Researcher: Let's start with the two sequences.
Target, Ubiquitin-related modifier 1 (Urm1) from Opisthokonta, possibly one domain of it: MSQDTVEIRVEFGGGTELLLAPPHEKKHTLTIPRTDTAGNETNVSFLIGHIRKNLITEREELFVDGDSVRPGILVLINNGDWELEGEGDYVLQDGDEVVFISTLHGG
Starting binder, a nanobody: QVQLQESGGGLVQAGGSLRLSCAASGNVDSIFLTGWYRQAPGKEREFVAAITTGGGTVYADSVKGRFTISRDNAKNTVYLQMNSLKPEDTAVYYCASNLGDYWGQGTQVTVSS

Backbone model:
């Protein structure tokens, strides 16, 4: 077992699944590095970049905006709104569940 | 600029069916996916289903097996076939392109028992 990784569950919803390769699976188990290349602990901002680079195959601008999620994407960390956990600065823990759902507040 | 126009809503008894349409006009080549969302009084808007221009589909768990999303590329129109309707399906149904870039005006669906 690698000591340098964390295993997390990521779920996509609200149509965001359709940005991924077929069969557009909602639920993913990801193994990601415990630290980034600069030596910082891996956080949700890193995860967003990892998803952009490794999972999204179509129209990434419908998911990301700059270094964060597009406005209208709800992010839940362990069933709580990520605003309560520090948003992109939340350091990922082994076994975490992160949910990305396109919401209805676009427009 | 994309314009979306819903139609097909109405009143139906439980167990019945309706077909909603979402006709797109304007810069339709910019659309990658079209989705249906619904909002009941006093509740948050929720995702129902979506389809890509290539035919990929996803559904909310609450509608799987009862609703079918489809598209007619020649007409730039997306359909939501709603079967086995339940009173809890009562809502205003909205179509939206590209995860909320453009929205239709909404069409009321009312399911009576």
């Amino acid at each position: 077992m690698s000591q340098d990784t964390v295993e997390i569950r990521v779920e996509f919803g609200g149509g965001t699944e359709l940005l991924l390769a077929p069969p557009h699976e909602k639920k993913h188990t990801l193994t990601i590095p415990r630290t980034d290349t600069a030596g910082n602990e891996t956080n949700v901002s890193f995860l967003i970049g990892h998803i952009r680079k490794n999972l999204i195959t179509e129209r990434e601008e419908l998911f990301v905006d700059g270094d964060s999620v597009r406005p209208g994407i709800l992010v839940l960390i362990n069933n709580g709104d990520w605003e309560l956990e520090g948003e992109g600065d939340y350091v990922l823990q082994d076994g975490d569940e992160v949910v990305f759902i396109s919401t209805l507040h676009g427009g | 600029q994309v314009q979306l126009q819903e139609s097909g809503g109405g009143l139906v008894q439980a167990g019945g069916s309706l077909r909603l349409s979402c006709a797109a006009s304007g810069n339709v080549d910019s659309i990658f996916l079209t989705g249906w969302y619904r909002q009941a009084p006093g509740k948050e808007r929720e995702f129902v289903a979506a389809i890509t221009t290539g035919g990929g589909t996803v559904y909310a768990d609450s509608v799987k097996g009862r609703f079918t999303i489809s598209r007619d590329n020649a007409k730039n129109t997306v359909y939501l076939q709603m079967n086995s309707l339940k009173p809890e399906d009562t809502a205003v149904y909205y179509c939206a392109s590209n995860l909320g870039d453009y929205w239709g005006q909404g069409t009321q669906v009312t399911v009576s028992s």
Where does the binder sit?

Modeller: Against a surface of the target with greasy, charged and backbone-rich parts. L18, L19 and L62 lie on helices, with E17, E58 and R59 close by. Beside them run the loop at R70, P71 and G72 and the tail from S102 to G107. On the binder, CDR1 places F32 on L19, E58 and R59, and L33 on L18. In CDR2, T52 and V58 cover L18. In CDR3, N98 packs on L62, L99 fills a pocket formed by G15, T16, L62 and S102, and D101 makes a salt bridge with R70. Framework residues Y37, R45, F47 and W103 hold G14, G15 and L104. Bear in mind that all the structures and binding results here are computed; none is a measurement.

Researcher: First design: L33V/G56N/L99P/D101E. Does it raise, lower or preserve binding?

Modeller: Lowers it, by a large predicted margin, so the start remains the running best. The model finds no pose it trusts, leaving the old contacts of L33, L99 and D101 unsupported. P99 is a likely problem, since proline is rigid and fills space differently from leucine. E101 at least keeps the negative charge facing R70. With four swaps together, none can be blamed alone.

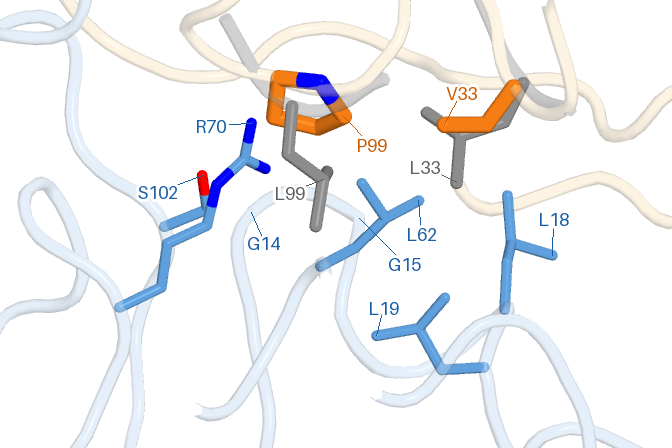
L99P and L33V in close-up, old side chains gray, new ones orange, with target residues including L18, L62 and S102 in blue. Each close-up shows one of several predicted models, with close polar atoms joined by dashes; the description keeps to bonds found in a majority of the models.

Researcher: What happens to binding with F32W/V58H/N98W?

Modeller: It likely goes down, and far down; the running best stays. F32 packs on L19, E58 and R59, V58 on E17 and L18, and N98 on L62. None of those contacts can be relied on in the new design. Perhaps two bulky tryptophans are too large for the space that F32 and N98 occupy, though the swaps aren't separated.

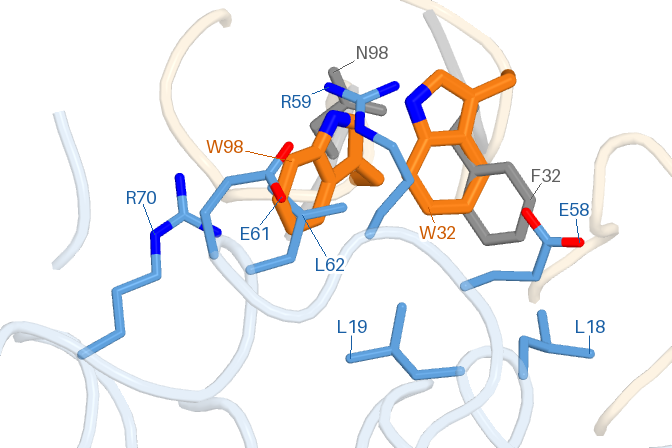
F32W and N98W in close-up, near L19, E58, R59 and L62 of the target.

Researcher: True or false: L33W/I51V/G56R makes the binder weaker?

Modeller: True, much weaker by prediction, and it is not carried forward. L33 packs on L18, while I51 and G56 in CDR2 only graze the target. No reliable placement emerges for the new trio. W33 and R56 are both far larger than what they replace, so crowding near L18 is a reasonable guess; I51V is a small change.

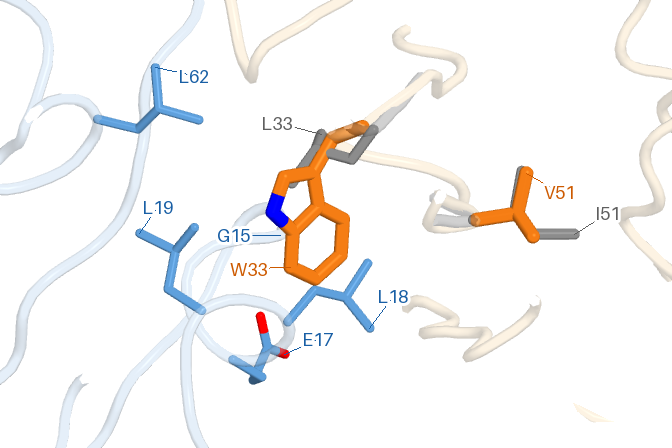
L33W and I51V in close-up, beside E17, L18 and L19 of the target.

Researcher: Before F32Y/L33V/G54S goes on the order sheet: does it hurt binding?

Modeller: Yes, binding is predicted to suffer, plainly rather than drastically, and the running best holds. Here the binder settles in a different pose. Y32 now packs on the target's L76 and N79, V33 packs on I101, and S54, formerly a glycine without a steady contact, hydrogen-bonds to D81. Tyrosine's added hydroxyl may sit less comfortably than phenylalanine against L19, but three swaps came together.

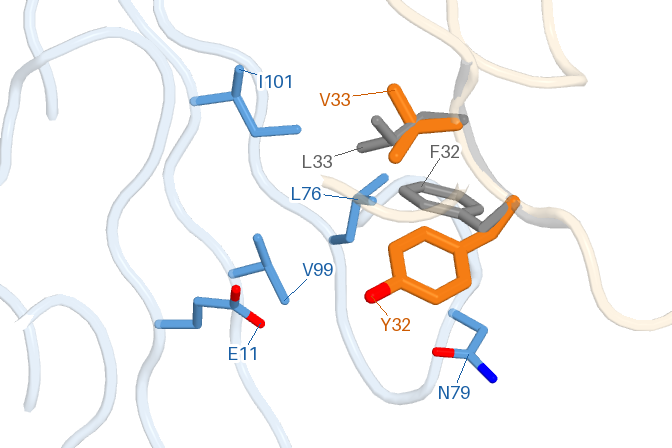
F32Y and L33V in close-up, with L76, N79 and I101 of the target.

Researcher: F32R/I51L/N98Y next. Raised, lowered or preserved?

Modeller: Lowered, with a large predicted loss; the start is still the running best. There is no dependable pose to show what R32 or Y98 would touch. The charge on R32 is probably a poor replacement for a greasy ring against L19. N98Y also puts a bulky ring near L62, so the blame stays shared.

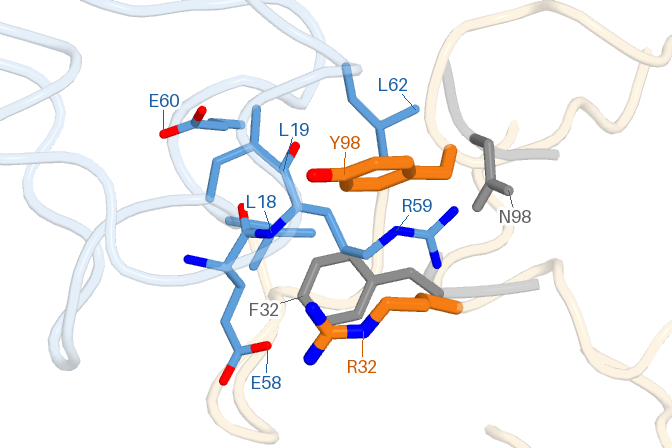
F32R and N98Y in close-up, around L19, E58, R59 and L62 of the target.

Researcher: And F32I/L99I/G100A/D101T: where does binding go?

Modeller: Down, very probably, and by a lot, so nothing is carried forward. Confidence in the interface collapses. D101 had paired with R70, and threonine has no charge to do that, which may be part of the cost. F32 and L99 also lose their original shapes, while G100 had no steady contact to lose.

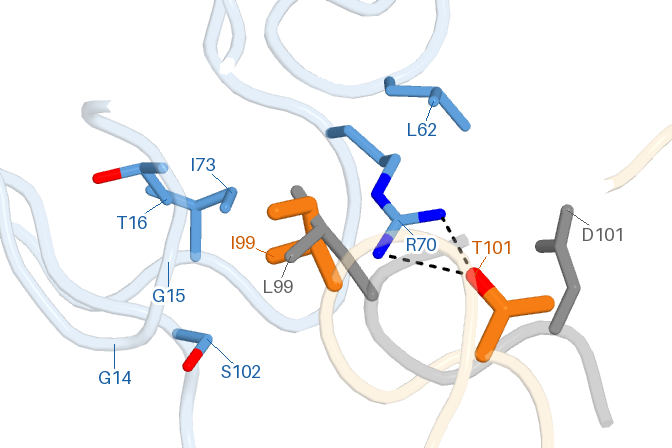
L99I and D101T in close-up, near G15, L62, R70 and S102 of the target.

Researcher: True or false: A50G/I51S/T57I/G100N gives a weaker binder?

Modeller: False; it is predicted to bind better, and it becomes the running best. In CDR3, the side chain of N100 hydrogen-bonds to the backbone of G72, where glycine had no steady contact. In CDR2, I57 now grazes H24 as well as L18, and V58 also packs on H24. G50 and S51 still only brush L18. The polar side chain at 100 plausibly helps, but the gain belongs to the set.

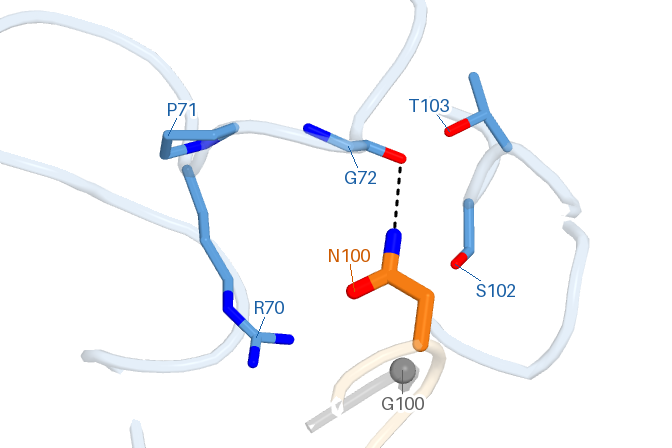
G100N in close-up, beside R70, P71, G72 and S102 of the target.

Researcher: Working from that one, does N98S/L99N/D101H hurt?

Modeller: Yes, severely, according to the prediction; the running best is unchanged. All three sit in CDR3, and their contacts with L62, the G15 and S102 pocket, and R70 are no longer modelled with confidence. Polar N99 is probably a poor match for the place where greasy L99 packs. The other two swaps could matter just as much.

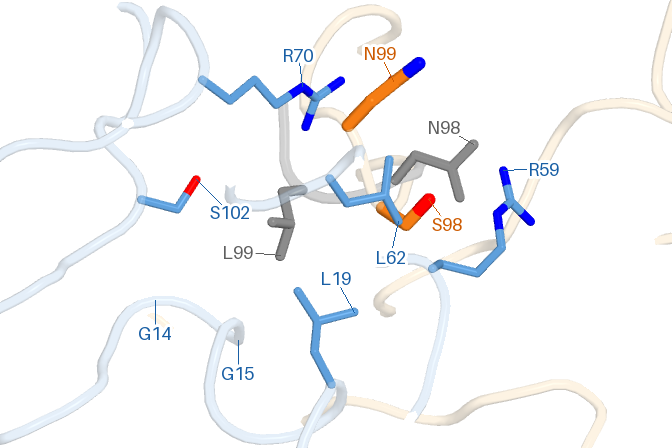
N98S and L99N in close-up, near G15, L62 and S102 of the target.

Researcher: S51Y/T52Y/L99F: raises, lowers or preserves?

Modeller: Lowers, and the predicted drop is large, so it is set aside. S51 barely reaches L18, T52 packs on it, and L99 fills its pocket. The model can't place the new design convincingly. Three bulky aromatic rings probably ask for more room than these positions offer, though which one matters most is unknown.

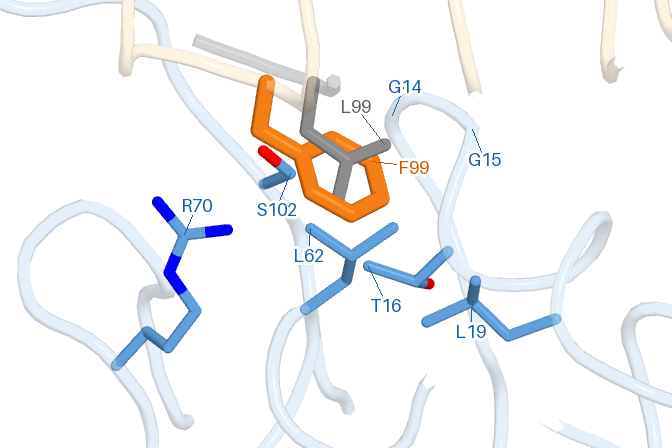
L99F in close-up, among G15, T16, L62 and S102 of the target.

Researcher: What becomes of binding with F32L/L33V/G56P/D101K?

Modeller: It is expected to fall a long way, and the running best stays put. No trustworthy pose survives. K101 would bring a positive charge towards the already positive R70, so repulsion probably replaces the salt bridge. The swaps in CDR1 and CDR2 may add to the damage.

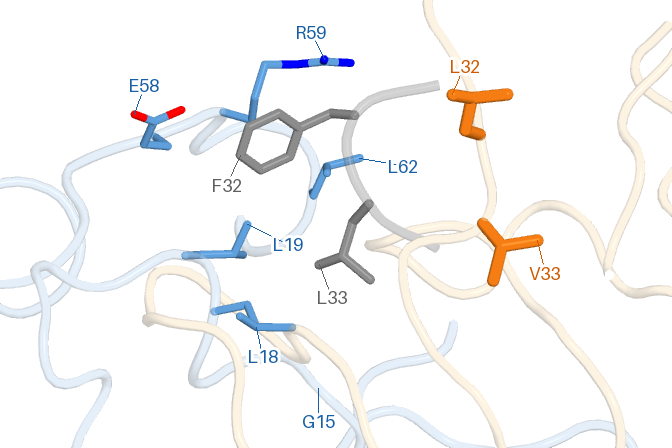
F32L and L33V in close-up, near L18, L19, E58 and R59 of the target.

Researcher: F32Y/G50A/I57T: true or false, a weaker binder?

Modeller: True, and much weaker as predicted; it isn't kept. Its contacts can't be assigned with any assurance. G50A and I57T simply restore residues from the starting design, which had a usable pose, so F32Y draws suspicion. Its extra hydroxyl may not suit the spot by L19. That remains an inference, because the rest of the binder has changed too.

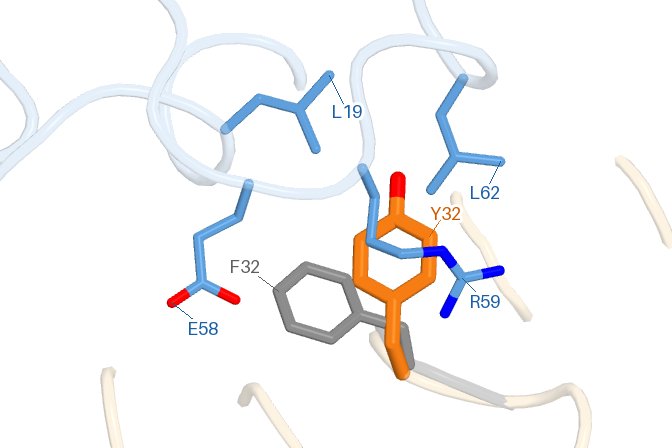
F32Y in close-up, with L19, E58, R59 and L62 of the target.

Researcher: Would ordering F32L/G50Y/N98D hurt binding?

Modeller: Yes, badly, if the prediction holds; the running best remains. The interface again can't be modelled reliably. L32 is greasy but lacks the aromatic ring that lay on L19, E58 and R59, which may weaken that contact. Y50 and D98 are equally open to suspicion.

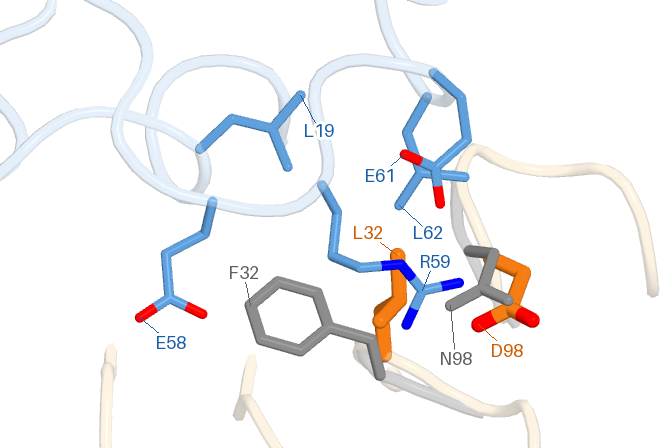
F32L and N98D in close-up, around L19, E58, R59 and L62 of the target.

Researcher: Now keep F32 and try G50Y/N98D/D101E. Raised, lowered or preserved?

Modeller: Lowered, again by a large predicted amount, with no change to the running best. The pose is as uncertain as before, so F32L isn't needed for this kind of failure. D98 would put a negative charge beside greasy L62, a likely mismatch, while E101 keeps the charge that pairs with R70. Y50 can't be cleared either.

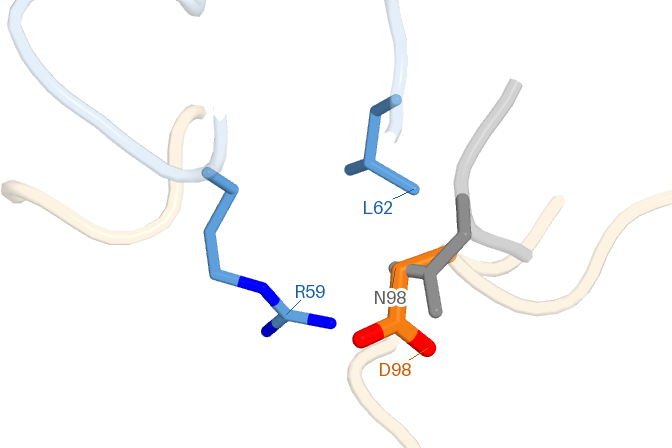
N98D in close-up, beside R59 and L62 of the target.

Researcher: What does L33F/V58K/N100S/D101Y do to binding?

Modeller: It likely sends it sharply down, so the design is dropped. The contacts of L33 with L18, V58 with E17, L18 and H24, and N100 with G72 all lose model support. Y101 has no negative charge for R70, one plausible cost among four simultaneous swaps.

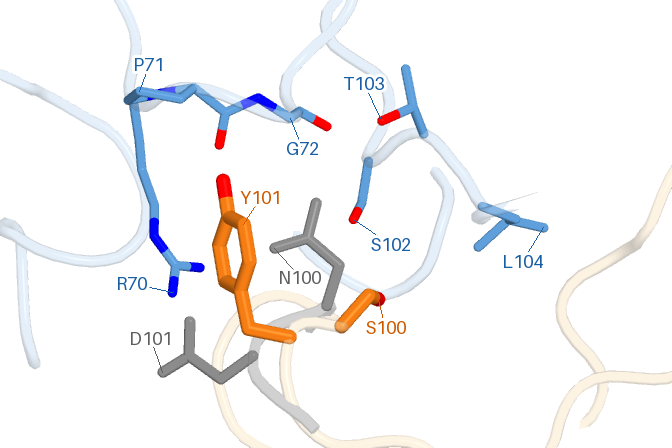
N100S and D101Y in close-up, near R70, G72 and S102 of the target.

Researcher: S30N/G50A/I57D/V58Q: true or false, weaker?

Modeller: True, far weaker by prediction, and not carried forward. This time the contacts are visible but rearranged. Q58 leaves E17, L18 and H24 to pack on L74 and D81, with a hydrogen bond to D81. N30 and D57 have no steady contact, L33 loses L18, and L99 loses S102. Polar replacements at 57 and 58 probably fit poorly beside L18.

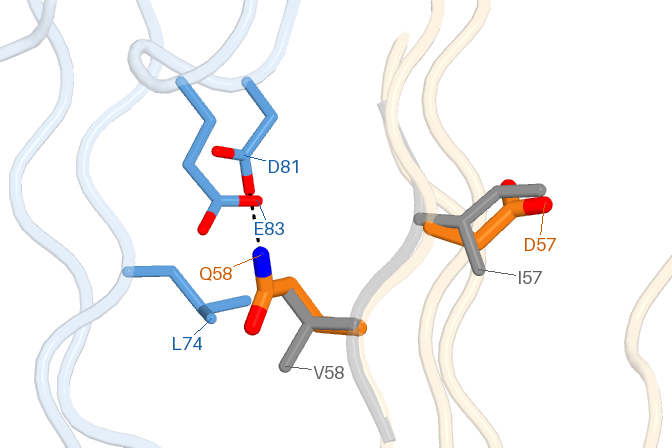
I57D and V58Q in close-up, with L74, D81 and E83 of the target.

Researcher: Does S30H/L33I/N100H hurt binding?

Modeller: No, it is predicted to help, and it is the new running best. H100 packs on R70, G72, I73 and T103, and its side chain hydrogen-bonds to the backbone of P71 and to S102. I33 packs on L19 as well as L18, and H30 makes a backbone hydrogen bond to R59. L99 gives up L62. Histidine's larger polar ring probably lets position 100 do more than asparagine did, though credit is shared.

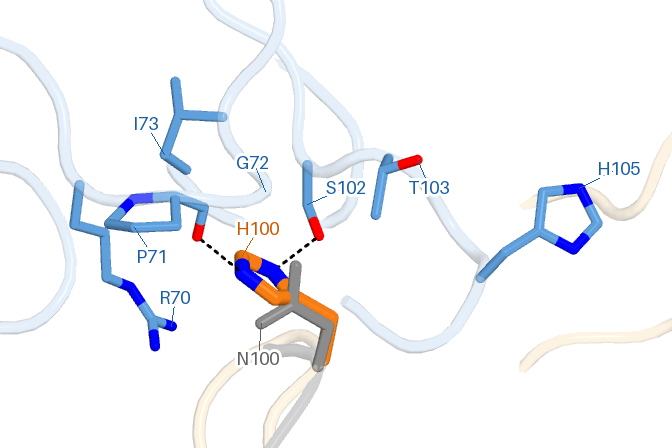
N100H in close-up, among R70, P71, G72, S102 and T103 of the target.

Researcher: From there, I31G/T52I: raise, lower or preserve?

Modeller: Lower, with a steep predicted loss; the running best stands. I31 in CDR1 only skims R59, and T52 packs on L18. The new design has no pose worth reading. Greasy I52 doesn't look obviously wrong beside L18, so the contacts don't explain the size of the drop.

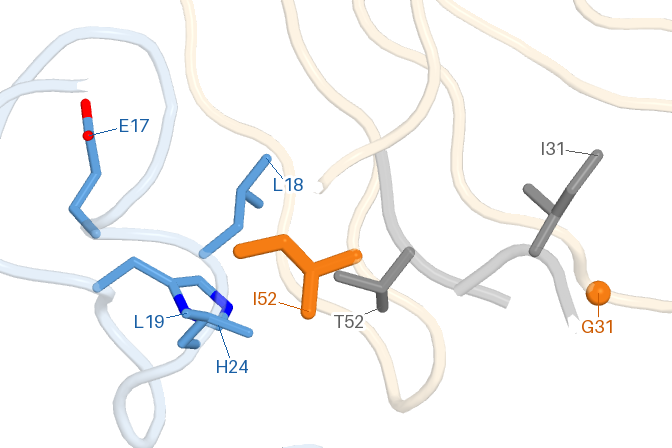
I31G and T52I in close-up, near E17, L18, L19 and H24 of the target.

Researcher: And I31Y/G56S/V58I?

Modeller: Binding likely goes well down, and the running best is kept. V58 had packed on E17, L18 and H24, with I31 and G56 at the margins. The model no longer places them confidently. I58 is still greasy, so the known contacts leave this result largely unexplained.

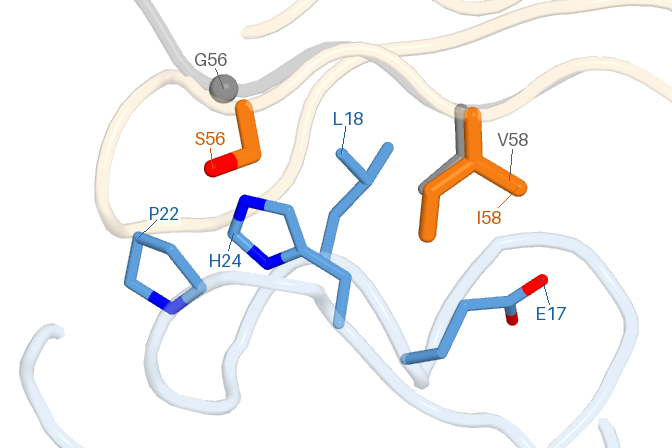
G56S and V58I in close-up, beside E17, L18 and H24 of the target.

Researcher: True or false: V58L/D101E weakens the binder?

Modeller: False; it is predicted to become stronger, and it takes over as the running best. L58 still packs on E17 and L18 but gives up H24, while E101 keeps the salt bridge with R70. Greasy and negative characters are both preserved, which may be why the swaps are tolerated. The contacts don't show where the gain comes from.

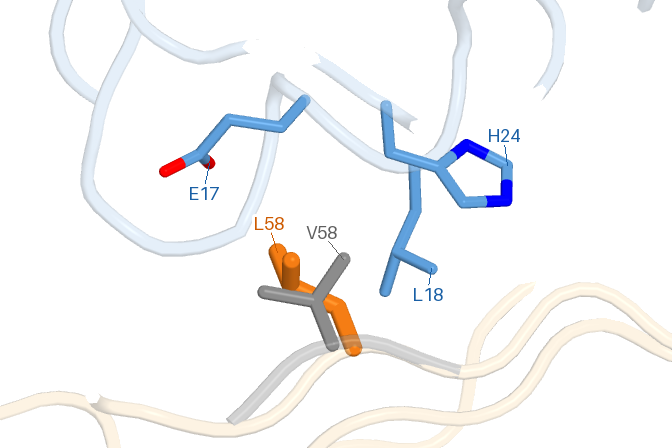
V58L in close-up, with E17, L18 and H24 of the target.

Researcher: So which design finishes on top?

Modeller: This last one, predicted to bind far better than the start.
Final binder: QVQLQESGGGLVQAGGSLRLSCAASGNVDHIFITGWYRQAPGKEREFVAGSTTGGGILYADSVKGRFTISRDNAKNTVYLQMNSLKPEDTAVYYCASNLHEYWGQGTQVTVSS

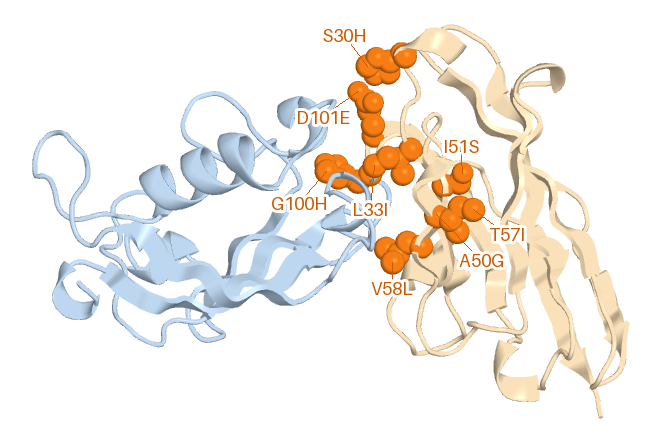
The whole final complex, target pale blue and binder pale orange, with side chains that differ from the start as orange spheres.

Researcher: What does this target want from a binder?

Modeller: The predictions favor phenylalanine at 32, on L19, E58, R59 and L62; every design that replaced it fared worse, always alongside other swaps. Near L18, they favor a greasy side chain of moderate size at 33 and 58. Isoleucine and leucine sit there in the final design, yet I58 came in a losing set, so greasiness alone isn't enough. T52 is best left alone on present evidence.

In CDR3, keep N98 by L62 and R70, and L99 in its pocket; no replacement tried at either appears in a winning design. Position 100 wants a polar side chain that can reach the loop at G72: asparagine, then histidine, came with gains. Position 101 wants a negative charge for R70. Glutamate appears in both losing and winning sets, so its failures probably owe more to its companions. Leave the framework contacts with G14, G15 and L104 in place.

Be wary of bulky aromatics at 33, 51, 52, 98 and 99, of charged or polar groups at 58, and of a positive charge at 101. Most swaps came in groups, so these are leanings to test one at a time.